Client: The target is a DUF86 domain-containing protein from Gemmatimonadota, possibly just one domain of it. What is the site like?

Consultant: It is mostly helical and rich in acidic side chains, with some arginines and hydrophobic residues among them.

Client: Here is the target sequence: MTSPESEARKALNRLLRAVEKSRREMESLAAAIRHAEGDDFPTDRYDEVADQLDFVTEFVHEEGRRLQNKILQAGGLEPGRVRRSST

And the starting nanobody, numbered sequentially rather than by an antibody scheme: QVQLQESGGGLVQAGGSLRLSCAASGTFASFRFMGWYRQAPGKEREFVAAISKSGSTMYADSVKGRFTISRDNAKNTVYLQMNSLKPEDTAVYYCAVFRREGFSSDIEIYWGQGTQVTVSS

Predicted structure:
């Protein structure tokens, strides 16, 4: 709150949560449209949206790492958080 | 499961070029996006480039204009053409492939063993 870096981190966290909410809403939408249209479901259109959400997620993670590295270079703050895989 | 086979690393002089390849195989038919990350000694692994199944690309600012990612969906293979190499590009380069079913919150990330790229001045 008291620094530009803190405000940037809060904004990145909000963006990540918004992307995850968008995934849940897109899953609900895709299920409803698939039920209504069956074999006519436009798979390529929905796959493109899924790809773009994944790119935004990776952008958020990369900006978070860049921000953390900048803080460490500016003088002895706690070690940056390492990005984790969910496998 | 999923197996990744990376190739193309090595030693090159500054200003030179290398082409990395990574073939993904296993019981899964396709991956959402594929990409490259790198890790220099004493640093965290950092994003380099990614390409989606549909061909959309994303690059780290430090490599934009010099590196080109591409993929061959029939072979499940991702490539990284690295031009105008600088000593700062020295790192172990890791292939990563991502699998997500639809819009699921679950994502599977598979990493290669890494290939060393060394750029001498």
């Amino acid at each position: 709150m008291t620094s530009p870096e803190s405000e940037a981190r809060k904004a990145l966290n909000r963006l990540l949560r918004a992307v995850e909410k968008s995934r849940r809403e897109m899953e609900s939408l895709a299920a409803a449209i698939r039920h209504a249209e069956g074999d006519d479901f436009p798979t390529d259109r929905y796959d493109e949206v899924a790809d773009q959400l994944d790119f935004v997620t990776e952008f958020v993670h990369e900006e978070g790492r860049r921000l953390q590295n900048k803080i460490l270079q500016a003088g002895g703050l706690e070690p940056g958080r390492v990005r984790r895989s969910s496998t | 499961q999923v197996q990744l086979q990376e190739s193309g690393g090595g030693l090159v002089q500054a200003g030179g070029s290398l082409r990395l390849s990574c073939a993904a195989s296993g019981t899964f038919a396709s991956f959402r996006f594929m990409g490259w990350y790198r890790q220099a000694p004493g640093k965290e692994r950092e994003f380099v480039a990614a390409i989606s199944k549909s061909g959309s690309t994303m690059y780290a600012d430090s490599v934009k204009g010099r590196f080109t990612i591409s993929r061959d969906n029939a072979k499940n293979t991702v490539y990284l053409q690295m031009n105008s190499l600088k000593p700062e590009d020295t790192a172990v380069y890791y292939c990563a492939v991502f699998r997500r079913e639809g819009f699921s919150s679950d994502i599977e990330i598979y990493w290669g063993q890494g290939t060393q790229v060394t750029v001498s001045s």

Consultant: Every structure and outcome here is a computed prediction, not a laboratory measurement.

Client: Take F103L in CDR3. The binder's Phe103 lies against the target's Arg23, Met26, Glu27, Tyr46, Val49, Ala50 and Leu53.

Consultant: Predicted binding is reduced, and the variant has no reliable pose. Leucine is probably too small to fill this largely hydrophobic pocket as the ring does. Phe103 stays.

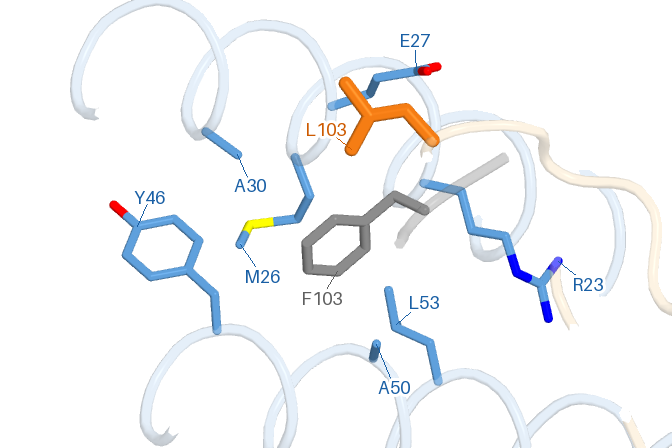
F103L, overlaid on the earlier pose near the target's Met26, Tyr46 and Leu53, with the old side chain gray, the new one orange and target residues blue. Only one of the repeated predictions is pictured each time, with dashes for its possible hydrogen bonds; the description keeps to bonds found in a majority of the models.

Client: What about A50Y in CDR2, where the binder's alanine rests on the target's Phe55?

Consultant: Predicted binding is essentially unchanged. Tyrosine packs on the target's Phe55 and Glu58 and hydrogen-bonds to the Phe55 backbone, but the binder's Tyr37 loses its hydrogen bond to Glu58, and two neighbors lose packing. Gains and losses seem to cancel, so alanine remains.

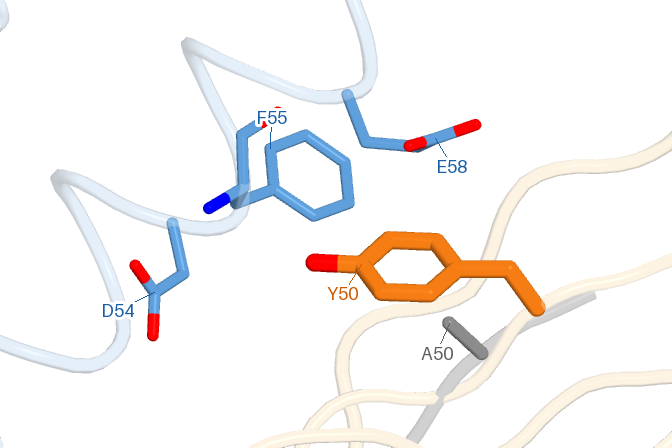
A50Y beside the target's Asp54, Phe55 and Glu58.

Client: And I109V? This CDR3 isoleucine only grazes the target's Thr87.

Consultant: It makes no real difference to predicted binding and is not kept. Valine brushes the target's Arg84 instead, so the position looks peripheral.

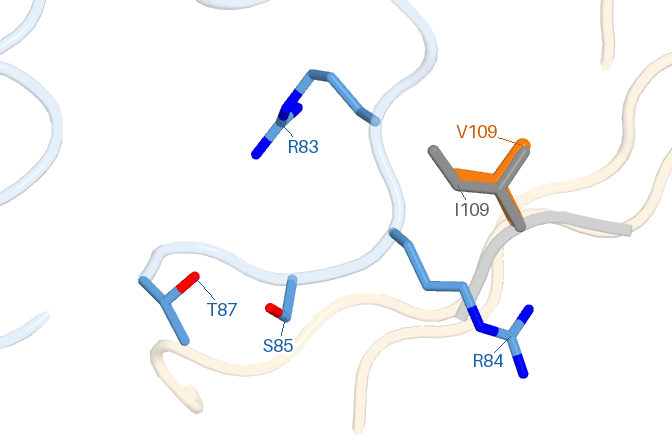
I109V with the target's Arg84 and Thr87.

Client: I51F changes a CDR2 residue in faint contact with the target's Phe55.

Consultant: Predicted binding stays level. The new ring finds no lasting target contact. The binder's framework residues Glu44 and Glu46 reach the target's Arg84 and Arg65, respectively, to no evident benefit. The starting design still leads.

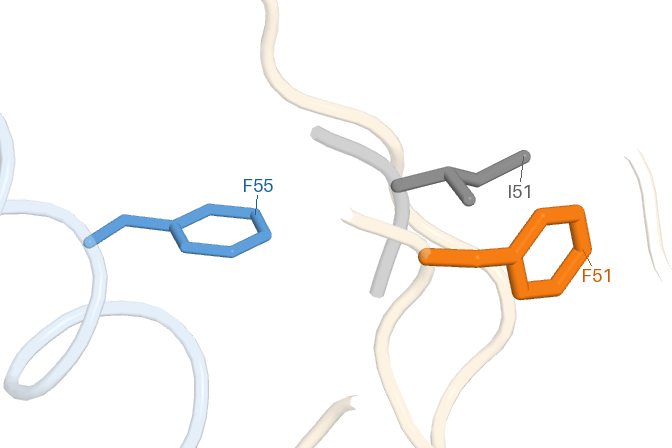
I51F near the target's Phe55.

Client: How about I107R in CDR3? That isoleucine has no stable contact with the target.

Consultant: Predicted binding is improved, and this becomes the best design so far. Arginine forms a salt bridge with the target's Asp54. A long, positive side chain likely turns an idle position into a partner for the acidic surface.

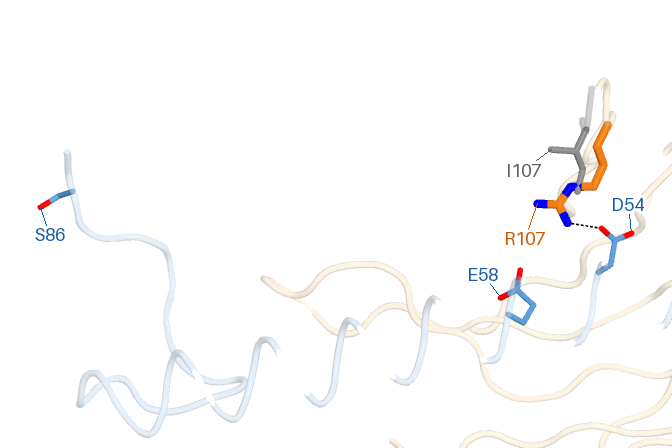
I107R with the target's Asp54 and Glu58.

Client: Now R32Q/F33H/R100E. In CDR1, Arg32 forms a salt bridge with the target's Asp47, and Phe33 packs on its Asp54, Phe55 and Glu58. In CDR3, Arg100 pairs with the target's Asp54 but sits against its like-charged Arg23.

Consultant: The combination is computed to be favorable, and all three swaps carry forward. Gln32 hydrogen-bonds to the target's Asp47. His33 still packs on Phe55 and adds hydrogen bonds to Asp54 and, through its own backbone, Asp51. Glu100 pairs with the target's Arg23, though near Glu27. The binder's Lys53 also gains salt bridges to the target's Asp44 and Asp47. Better polar matching may explain the gain, but no single swap can take the credit.

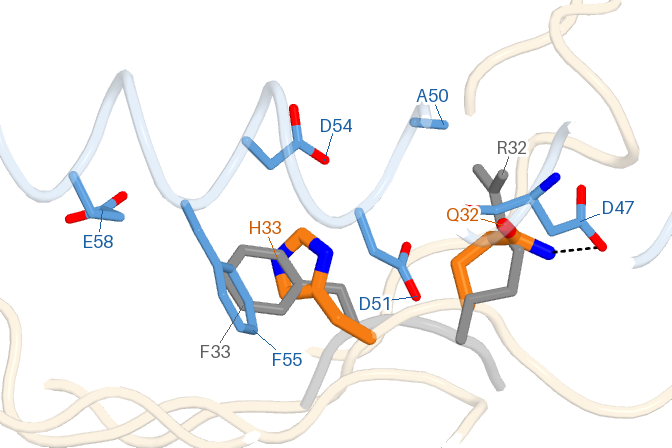
R32Q and F33H among the target's Asp47, Asp51, Asp54 and Phe55.

Client: What does S52T do? The CDR2 serine sits against the target's Asp51 and Phe55.

Consultant: Predicted binding is sharply reduced, so serine stays. Threonine touches the same residues, but the binder's Lys53 loses its backbone hydrogen bond to Asp51, and its Phe47 leaves the target's Glu62. The extra methyl may crowd a tight spot, though the contacts hardly explain so large a drop.

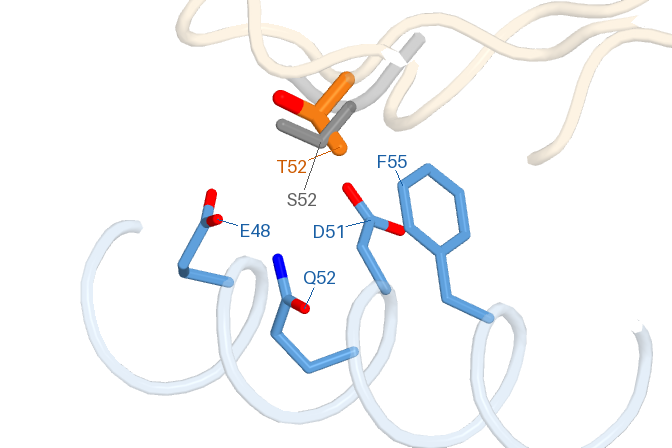
S52T against the target's Asp51 and Phe55.

Client: Try I51V, at the binder isoleucine that skims the target's Phe55.

Consultant: Predicted binding is about the same. Valine makes the same glancing contact, so one carbon fewer seems tolerable. Isoleucine is retained.

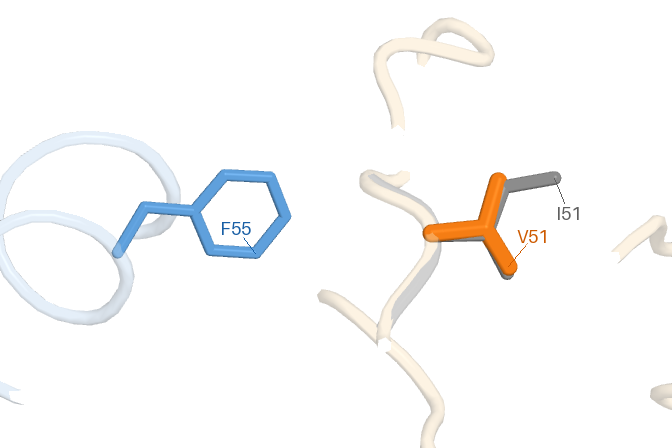
I51V near the target's Phe55.

Client: And I51G, removing that lightly touching side chain altogether?

Consultant: That is computed to be unfavorable and is dropped. Glycine has no steady target contact, and the binder's His33 loses its hydrogen bond to the target's Asp54. Since phenylalanine and valine are tolerated, a hydrophobic side chain here probably supports the nanobody's own structure.

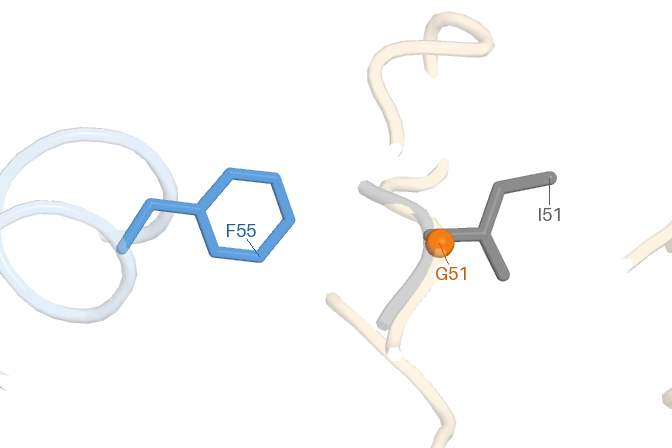
I51G near the target's Phe55.

Client: Consider Q32N/S54N/S104D. The binder's Gln32 and Ser54 hydrogen-bond to the target's Asp47 and Glu48, respectively, and Ser104 in CDR3 just reaches its Arg34.

Consultant: Together they leave predicted binding unchanged, and none is adopted. Both asparagines preserve those hydrogen bonds, and Asp104 forms a salt bridge with Arg34. An added charge pair need not help, perhaps because it costs both partners their contact with water.

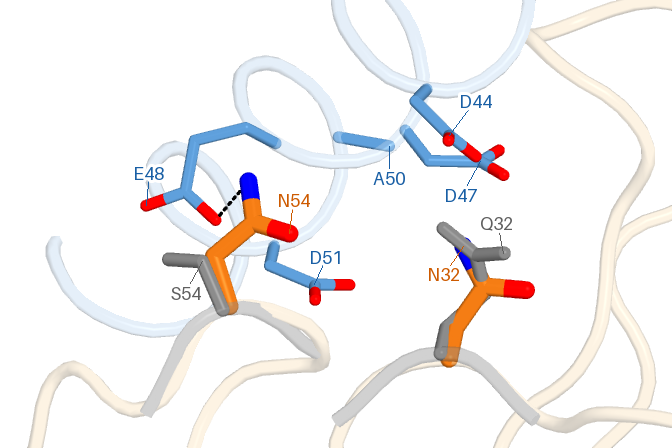
Q32N and S54N with the target's Asp47 and Glu48.

Client: What about G102E? This CDR3 glycine uses its backbone to hydrogen-bond to the target's Arg34 and Asp47.

Consultant: The swap reduces predicted binding, so glycine remains. Glutamate pairs with the target's Arg34 and packs on Phe41 and Thr43, but loses the bond to Asp47 and puts negative charge beside it. The binder's Lys53 also loses the target's Asp44. Repulsion and a disturbed loop plausibly outweigh the new contacts.

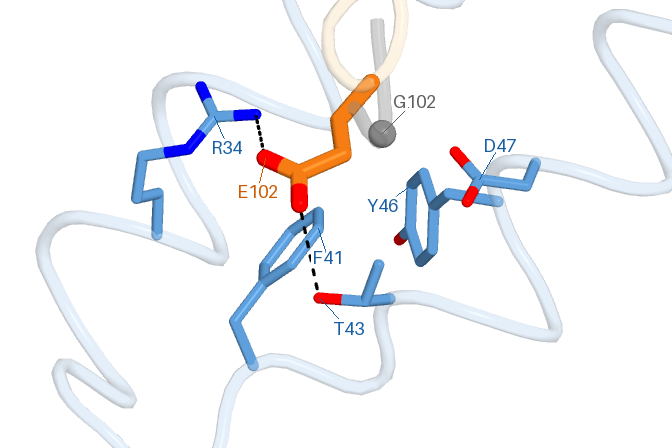
G102E among the target's Arg34, Phe41, Thr43 and Asp47.

Client: Q32R restores the original CDR1 residue, replacing a glutamine that packs on and hydrogen-bonds to the target's Asp47.

Consultant: Predicted binding improves, giving a new best design so far. Arginine now forms salt bridges with the target's Asp51 and Asp54, packs on Asp47 and Ala50, and hydrogen-bonds to the Ala50 backbone. Positive charge seems to suit this acidic cluster, even though the binder's Glu100 loses its pairing with the target's Arg23. The earlier triple swap therefore probably gains from its other changes.

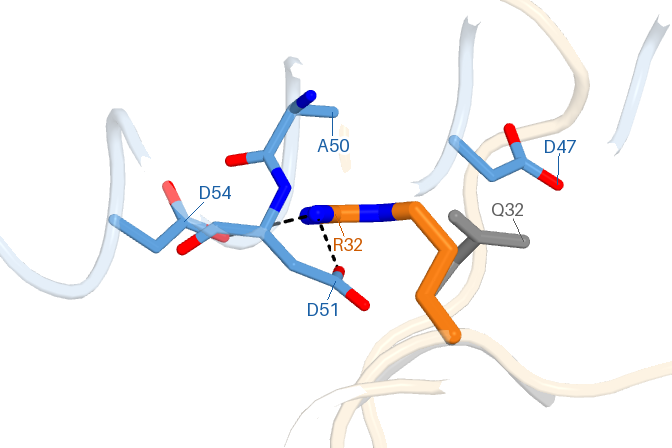
Q32R with the target's Asp47, Ala50, Asp51 and Asp54.

Client: How does K53D fare? The CDR2 lysine pairs with the target's Asp44 and Asp47, and its backbone bonds to Asp51.

Consultant: It is computed to be strongly unfavorable, with no dependable pose. Reversing the charge presumably turns two attractions into repulsions. Lysine is kept.

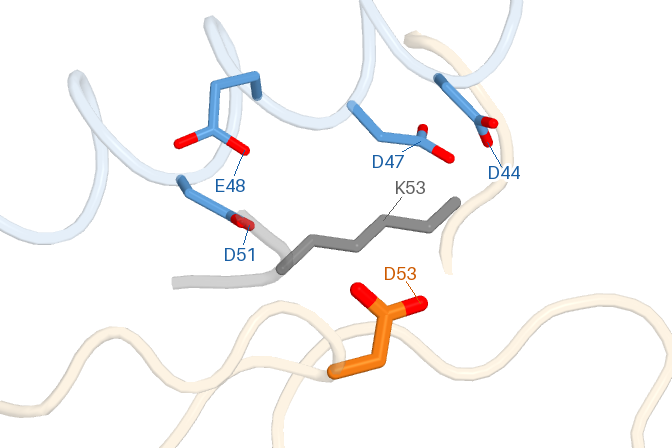
K53D near the target's Asp44, Asp47 and Asp51.

Client: What about F103L on the best design so far? The binder's ring contacts the target's Met26, Glu27, Tyr46, Val49, Ala50 and Leu53.

Consultant: Predicted binding is greatly reduced. The pose moves, leucine merely brushes the target's Glu27, and the binder's Gly102 loses both backbone hydrogen bonds. The ring apparently anchors the loop around it, and it stays.

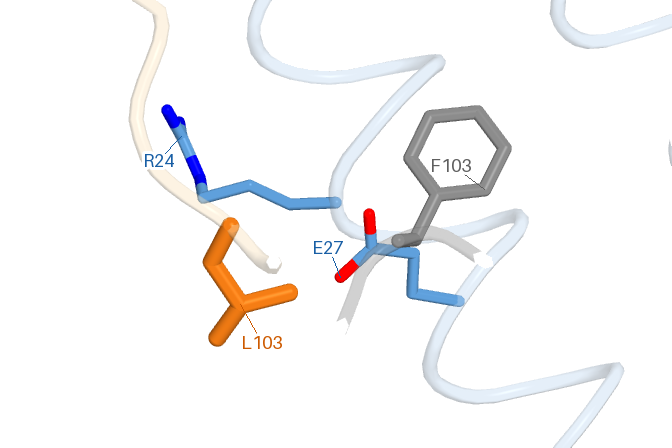
F103L near the target's Arg24 and Glu27, with the old binder overlaid on the variant's pose.

Client: And S52E, at the binder serine that packs on the target's Asp51 and Phe55?

Consultant: Predicted binding falls steeply, and no convincing pose emerges. Glutamate would bring bulk and negative charge next to Asp51. Taken with the threonine result, this suggests there is little room, so serine remains.

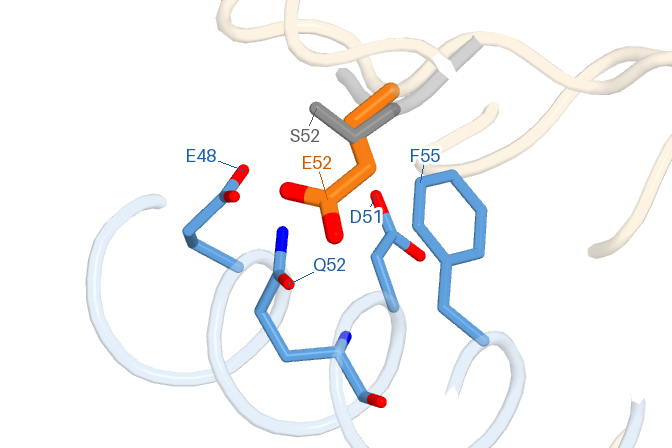
S52E, overlaid on the earlier pose, near the target's Glu48, Asp51 and Phe55.

Client: E101D shortens a CDR3 glutamate that lightly touches the target's Arg34, Thr43 and Asp47.

Consultant: This is computed to be favorable and carries forward. Asp101 makes a backbone hydrogen bond to the target's Asp47, while the binder's Arg32 gains packing on Asp51 and loses its bond to the target's Ala50. The shorter side chain may let the loop settle better. The explanation is uncertain, since the binder's Asp101 and Glu100 both lie near the like-charged Asp47.

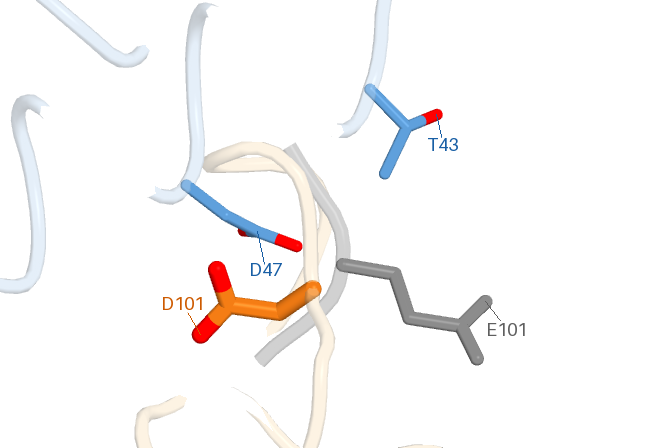
E101D with the target's Thr43 and Asp47.

Client: Take S52T/M58N/R100 restored, that is, S52T/M58N/E100R. In CDR2, Ser52 packs on the target's Asp51 and Phe55, and Met58 on its Phe55, Glu58 and Phe59. Glu100 rests on the target's Thr43, near Asp44 and Asp47.

Consultant: Predicted binding is much reduced, and the variant is set aside. Thr52 adds a hydrogen bond to the target's Glu48, but Asn58 touches only Phe55. Arg100 pairs with the target's Asp54, close to Arg23, while the binder's Arg32 and His33 lose their bonds to Asp54. Lost packing and competition for that aspartate may contribute, but S52T alone is strongly unfavorable in an earlier design, so the blame cannot be divided.

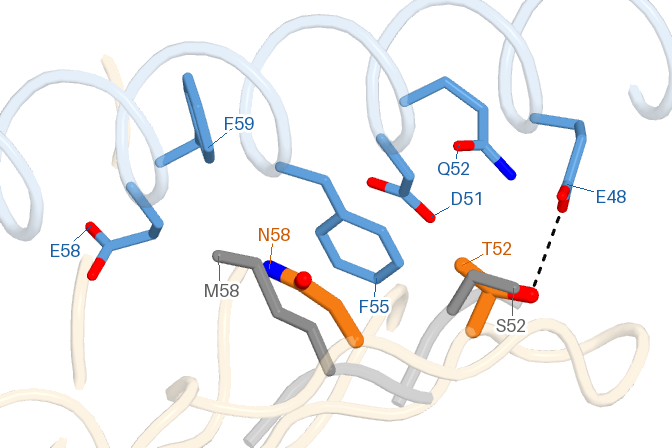
S52T and M58N with the target's Glu48, Asp51, Phe55 and Phe59.

Client: Which design is best overall?

Consultant: The one carrying F33H/R100E/E101D/I107R, with Arg32 as at the start. Its predicted binding is greatly improved over the starting design, though the modelled interface is only moderately confident.

Its sequence is: QVQLQESGGGLVQAGGSLRLSCAASGTFASFRHMGWYRQAPGKEREFVAAISKSGSTMYADSVKGRFTISRDNAKNTVYLQMNSLKPEDTAVYYCAVFREDGFSSDREIYWGQGTQVTVSS

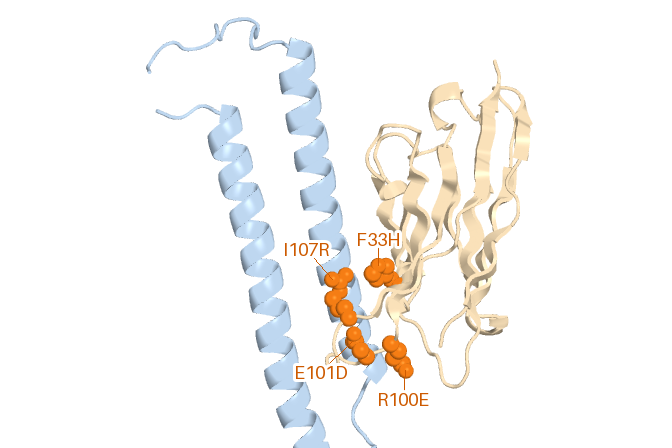
The whole final complex, with the target pale blue, the binder pale orange and side chains that differ from the start as orange spheres.

Client: So what does this target want from a binder?

Consultant: The predictions favor an aromatic anchor with positive and polar partners nearby. The binder's Phe103 fills the pocket around the target's Met26, Tyr46, Val49 and Leu53. Its Arg32, Lys53 and Arg107 meet the acidic stripe of Asp44, Asp47, Asp51 and Asp54 on the target. The binder's His33 bonds to that stripe and joins Met58 in covering the target's Phe55, though neither is tested alone.

They also favor a small serine at binder position 52, a hydrophobic residue at 51, glycine at 102, and aspartate over glutamate at 101. Glu100 is part of a favorable combination, but its own contribution is unresolved. The changes to avoid are leucine at 103, larger residues at 52, glycine at 51, and acidic side chains at 53 or 102, where the target's own aspartates lie close.